Client: My target is a YlxR family protein, with this sequence: MKNPSTSLAEQGEGEGDAEGHPRVAPQRTCAGCGGKASRNTLIRVVANADLHLVVDSQRALPGRGAWVHPAPECVAGAQQRRALPRLLKLPGAAPVPSEEFWRELALAALSEAPTASTHE

My starting minibinder is: QPSALRELLREDLSPEERRRIEDRMVDFLYRLFAVLDPELARAAAKHGRSPEGLRAFEEAVKRVAERRKDERGYYRAELEVLEEFIEEIEAQ

In silico complex, binder last:
Amino acid sequence: MKNPSTSLAEQGEGEGDAEGHPRVAPQRTCAGCGGKASRNTLIRVVANADLHLVVDSQRALPGRGAWVHPAPECVAGAQQRRALPRLLKLPGAAPVPSEEFWRELALAALSEAPTASTHE
Amino acid sequence: QPSALRELLREDLSPEERRRIEDRMVDFLYRLFAVLDPELARAAAKHGRSPEGLRAFEEAVKRVAERRKDERGYYRAELEVLEEFIEEIEAQ
């Protein structure tokens, strides 16, 4: 007997969407792994006016966002794939993401790492 | 501006909270480098999690970066984070 469709709803019902609405959670695609996740679980990245990338830790900066899981595989993957400029639709003349940006992203991912939660 | 690592490793943490955060940060850093380079994946498995083990791992990263000479992948950003972390835990 299969029970494939109920596991996620049973486990997470009381946490994120306690309002009981069945609408689709805001989903975003991780630039590192390509997987989809709730935007609440991802780090937002934007380009500033000079087209340099910045980490938007409070998800409050204007403009198009790109998203990265706070996991080492996704930080490194986004860097190796050069995915962030494409996802942000930056012009080809835009600066290459700086080393300071990659440092900021790695530190942000470290900050978001679970402390007491499971690693499911 | 205060270091982001110092903000994570605040002085008001209990010793158990601090050890748990430090352990997760070590795991994150070893996994980060392991994804970046298969040679570093092997090095990460070899070294311990103490400041001394992390310093030895840092030396391995520097050697691999020198051989690569890839402008985008000298691991400079990641090395800076590793160095800052080692300094922070050594200051205890």

Where does it sit?

Consultant: It is modelled on a mostly helical site, around target P72 to Q80 and E99 to P114. All structures and outcomes here are computed rather than measured, with each effect resting on a prediction of the interface.

Client: The first step is R31->Y + E78->R. Binder R31 touches target P72 and forms a salt bridge with E73, while binder E78 hydrogen-bonds to target Q79. Does this weaken binding?

Consultant: Yes, greatly, in the prediction, and no reliable pose emerges. Losing both polar links may explain it.

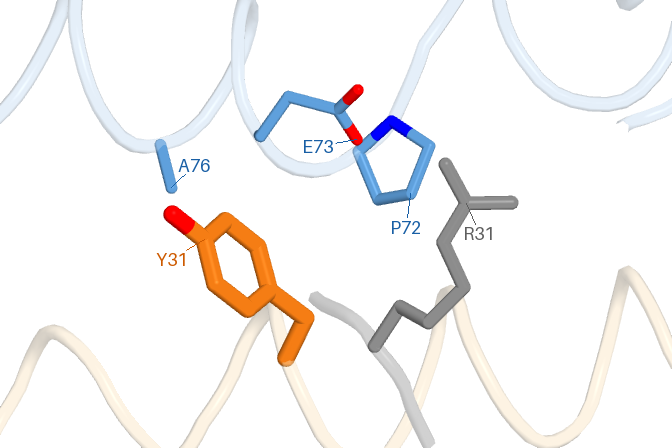
R31->Y beside target P72, E73 and A76, with the old side chain gray, the new one orange and the target's residues blue. In every panel, a dashed line is a polar contact in that particular model; the text counts only contacts that most of the models share.

Client: Binder L32 rests on target P72, V75 and A76, and binder R72 lies near the like-charged target R82. Is L32->F + R72->Q predicted to bind more strongly?

Consultant: No, it appears comparable. F32 keeps target V75 and A76 but not P72, and Q72 makes no lasting contact. The site seems to tolerate the ring.

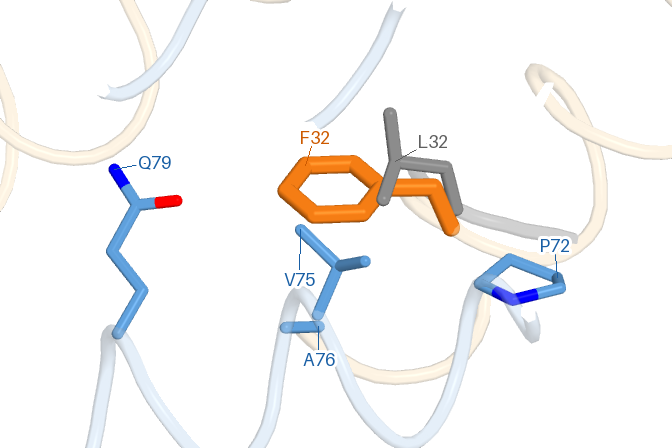
L32->F among target P72, V75, A76 and Q79.

Client: Binder E22 has no stable contact, L36 touches target A76 and Q80 with a backbone hydrogen bond to the latter, and binder R76 pairs with target E99. Is E22->V + L36->M + R76->N favourable?

Consultant: Yes, it is predicted to be favourable, and it becomes the parent sequence. V22 stays out of contact, and M36 and N76 only graze the old partners, but binder Y74 now meets target Q79 and W102. That packing may outweigh the losses, though no single substitution can be credited.

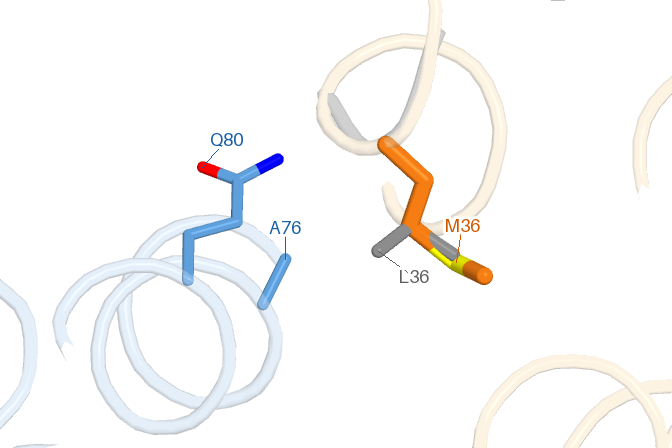
L36->M beside target A76 and Q80.

Client: Suppose L32->F + R72->Q + Y75->F were present. Binder L32 now touches target P72 and V75, and the other two have no steady partner. Would this be a poorer binder?

Consultant: Yes, a much poorer one is predicted. F32 contacts target V75 and A76, while Q72 and F75 remain unengaged. The first two substitutions were tolerated earlier, so Y75->F or the changed parent sequence may matter, but the contacts don't explain the drop.

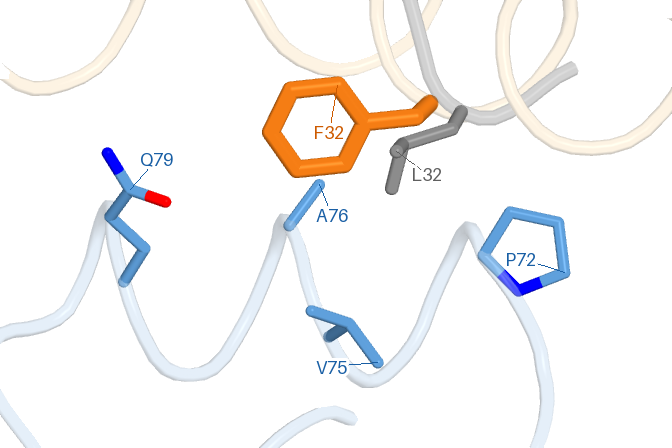
L32->F near target P72, V75, A76 and Q79.

Client: Is L32->F + E78->L worth synthesizing for tighter binding? L32 sits on target P72 and V75, and binder E78 now just brushes target V75, W102, R103 and A106.

Consultant: Probably not; predicted binding looks unchanged. F32 adds target A106, which L78 grazes, but binder V35 loses target A76 and its backbone hydrogen bond to Q80. Gains and losses may cancel.

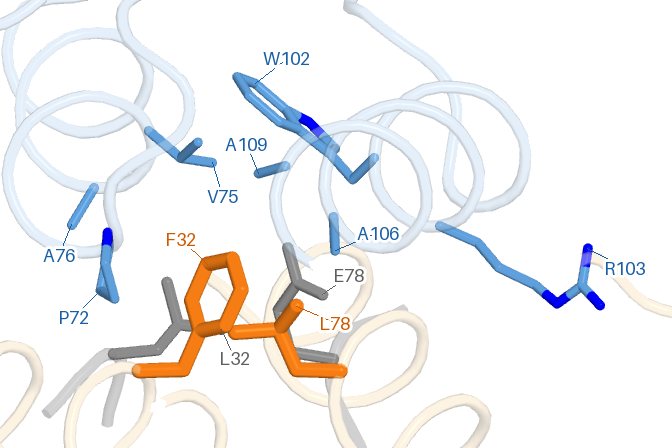
L32->F + E78->L with target P72, V75, W102 and A106.

Client: Binder L5 touches target L107, binder E71 grazes target Q79, and binder Y74 lies against target Q79 and W102. Does L5->F + E71->S + Y74->F weaken binding?

Consultant: No, modelled binding looks unaffected. F5 adds target L110, S71 hydrogen-bonds to target Q79, and F74 adds target V75 and A76. Extra contacts alone apparently don't ensure a gain, and the parent sequence stays.

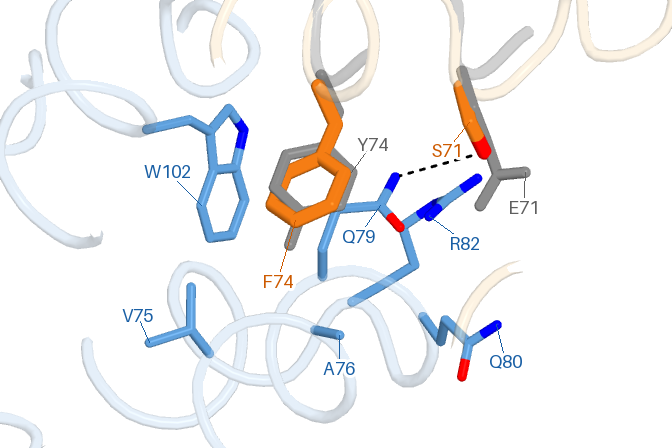
Y74->F + E71->S near target V75, A76, Q79 and W102.

Client: Binder L8 touches target S111, R24 skims target A113 to T115, and binder A77 nestles against target E99, W102 and R103. Is L8->I + R24->S + A77->W predicted to bind more strongly?

Consultant: No, it appears to bind far more weakly. I8 moves to target L107, S24 grazes target L110, and W77 adds target A106. Binder Y74 loses both partners and V35 its hydrogen bond, perhaps because tryptophan wedges the helices apart.

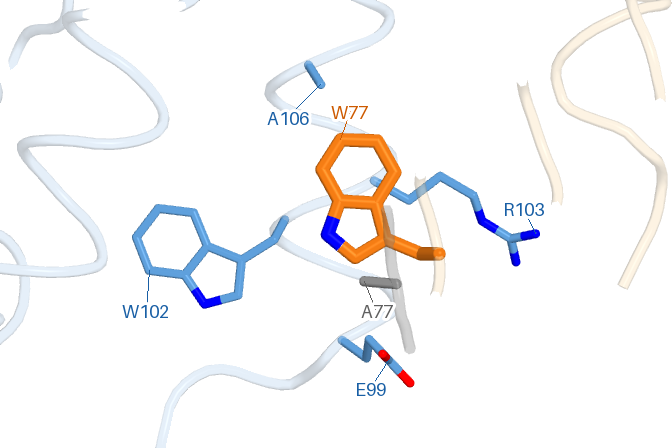
A77->W against target E99, W102, R103 and A106.

Client: Is A4->L + V35->Y + V81->R favourable? Binder A4 touches target L107, V35 contacts target E73, A76 and Q80, and binder V81 covers target R103 and L107.

Consultant: No, it is predicted to be strongly unfavourable, and the binder shifts. L4 meets target T115, Y35 meets target E73, A76 and G77, and R81 scarcely reaches target L107. The larger side chains may not fit the original arrangement.

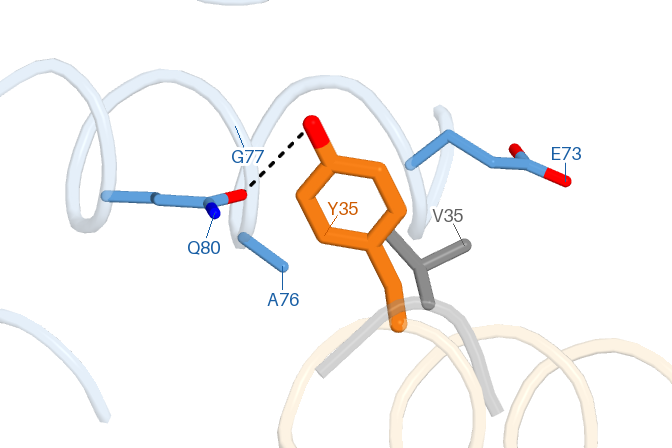
V35->Y beside target E73, A76, G77 and Q80.

Client: Binder L5 contacts target L107, L32 target P72 and V75, and A77 target E99, W102 and R103. Would L5->I + L32->W + A77->K make a poorer binder?

Consultant: Yes, a far poorer one in the prediction, with no dependable pose. Crowding at binder 32 or 77 is plausible, as is repulsion between lysine and target R103.

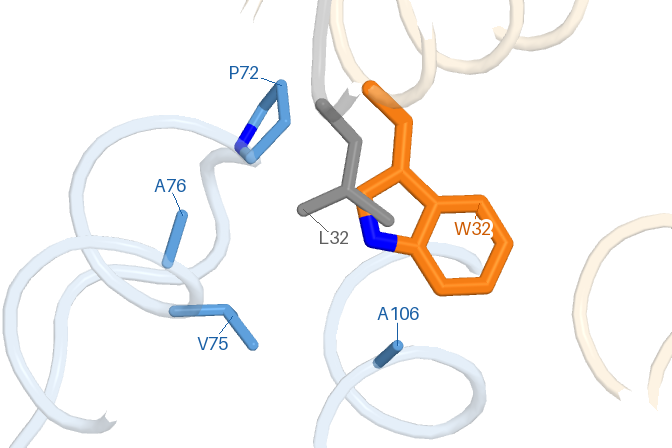
L32->W among target P72, V75, A76 and A106.

Client: Binder F28 lies against target A71, P72, A109 and L110, while binder M36 and E78 make only glancing contacts. Is F28->Y + M36->I + E78->I worth synthesizing?

Consultant: No, it is expected to bind much worse, and its placement is uncertain. Burying a hydroxyl among nonpolar residues could be costly, though that substitution isn't isolated.

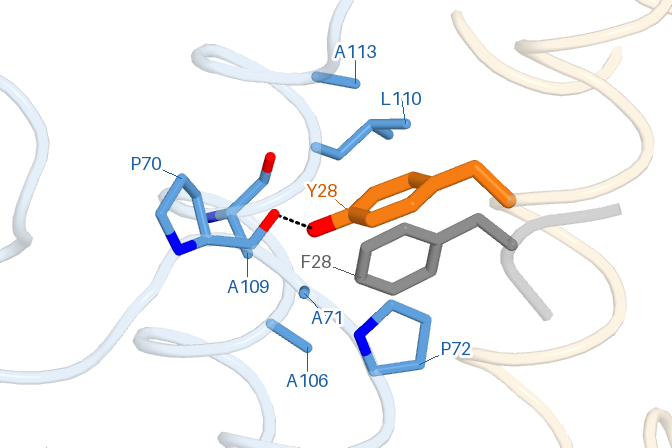
F28->Y with target A71, P72, A109 and L110.

Client: Does R31->N + Y74->L + E80->Q weaken binding? Binder R31 engages target P72 and E73, Y74 touches target Q79 and W102, and binder E80 rests on target R103 near the like-charged E99.

Consultant: Yes, predicted binding falls sharply. N31 keeps target P72 but loses the salt bridge, while binder L74 and Q80 retain their packing partners. The missing bridge or aromatic ring may be responsible.

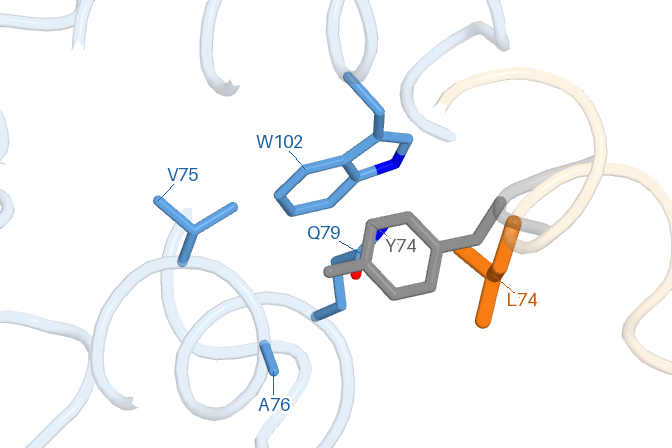
Y74->L near target V75, A76, Q79 and W102.

Client: Binder V35 sits on target E73 and A76, M36 brushes target A76 and Q80, and binder A91 has no regular partner. Is V35->K + M36->K + A91->S predicted to bind more strongly?

Consultant: No, far more weakly, and without a trustworthy pose. Long, charged side chains may suit the surface around target A76 poorly.

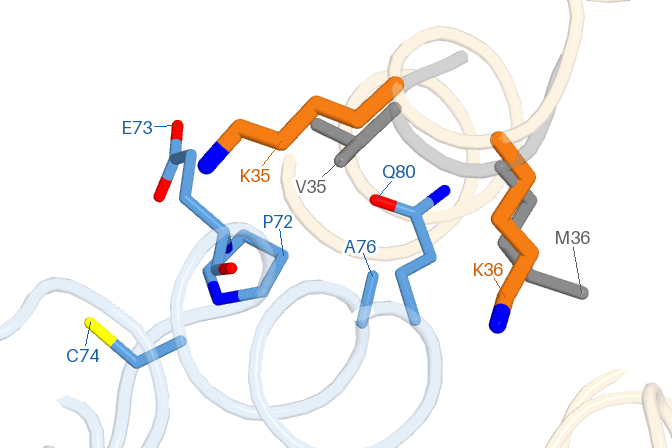
V35->K + M36->K, laid onto the parent sequence's pose, near target E73, A76 and Q80.

Client: Is L8->R + E80->R favourable? Binder L8 touches target S111, and binder E80 lies on target R103, close to E99.

Consultant: Yes, the prediction is favourable, and this becomes the parent sequence. R8 keeps target S111 and hydrogen-bonds to its backbone. R80 forms a salt bridge with target E100 while still touching R103, despite their like charges. Either new bond, or relief of repulsion from target E99, could contribute.

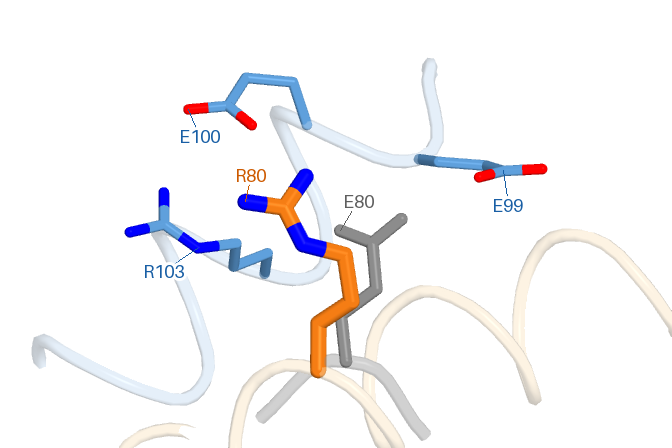
E80->R beside target E99, E100 and R103.

Client: Binder R24 now hydrogen-bonds to the backbone of target P114 and T115, F28 touches target A71, P72, A109 and L110, and binder E84 pairs with target R103. Would R24->Y + F28->Y + E84->S make a poorer binder?

Consultant: Yes, a much poorer one is predicted, with no settled pose. It probably sacrifices those polar bonds, and again brings a hydroxyl to a nonpolar patch.

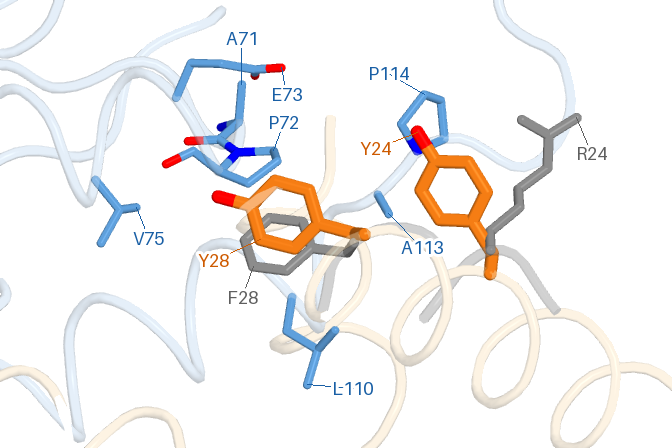
F28->Y + R24->Y, laid onto the parent sequence's pose, near target P72, L110 and P114.

Client: Binder M25 and L29 both touch target L110, and binder E78 skims the area around target W102. Is M25->Q + L29->M + E78->T worth synthesizing?

Consultant: No, computed binding is far worse, and no convincing pose is found. Disturbing the hydrophobic cover over target L110 is one possible cause.

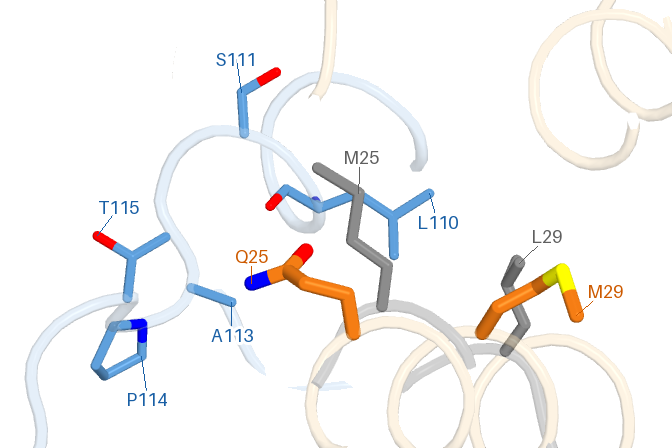
M25->Q + L29->M near target L110, S111 and P114.

Client: Binder Y74 contacts target Q79 and W102, and binder A77 contacts target E99, W102 and R103. Does Y74->F + A77->Y weaken binding?

Consultant: Yes, severely, according to the prediction, which cannot place the binder reliably. Y74->F was tolerated in another combination, so bulk at 77 is the likelier cause.

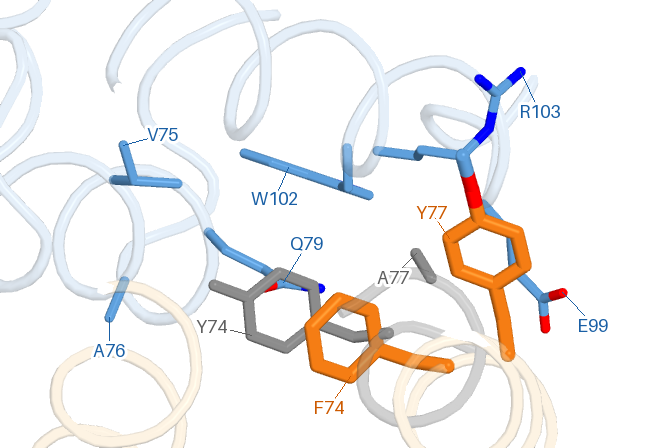
A77->Y + Y74->F with target Q79, E99, W102 and R103.

Client: Binder V35 touches target E73 and A76 and bonds through its backbone to Q80, while binder E78 makes only light contact. Is V35->I + E78->I predicted to bind more strongly?

Consultant: No, it appears comparable. I35 adds target P72 but lacks the hydrogen bond, and I78 grazes target W102 and A106. This may be an even trade.

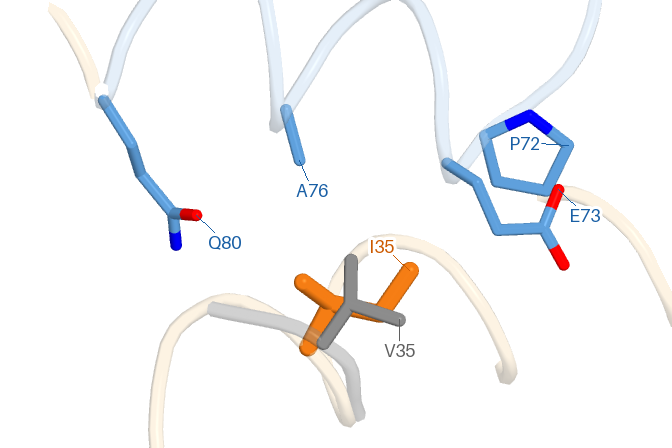
V35->I beside target P72, E73, A76 and Q80.

Client: Which design comes out best?

Consultant: The one carrying L8->R + E22->V + L36->M + R76->N + E80->R, predicted to bind far better than the start, with a confidently modelled interface: QPSALRERLREDLSPEERRRIVDRMVDFLYRLFAVMDPELARAAAKHGRSPEGLRAFEEAVKRVAERRKDERGYYNAELRVLEEFIEEIEAQ

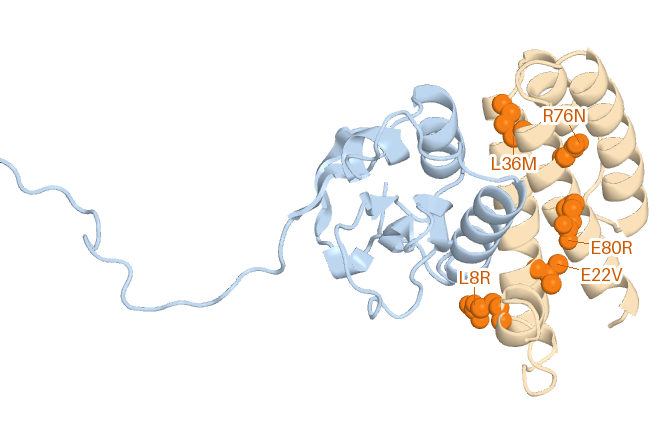
The final complex, with the target pale blue, the binder pale orange and side chains that differ from the start as orange spheres.

Client: What does this target want from a binder?

Consultant: The predictions favour a hydrophobic centre: binder L5, M25, F28 and L29 around target L110, binder V81 on target L107, and binder L32 and V35 along target P72 to A76. They also favour an aromatic at binder 74 and a small residue at 77, both against target W102.

Around that centre, they favour salt bridges from binder R31, R80 and E84 to target E73, E100 and R103 respectively, with binder R8 and R24 bonding to the target's backbone.

Phenylalanine at binder 32 and isoleucine at 35 can be tolerated. The predictions argue against large residues at 77, tyrosine at 28, tyrosine or lysine at 35, and removing the R31 or E84 bridges. Since every step combines substitutions, these preferences for individual positions remain inferences.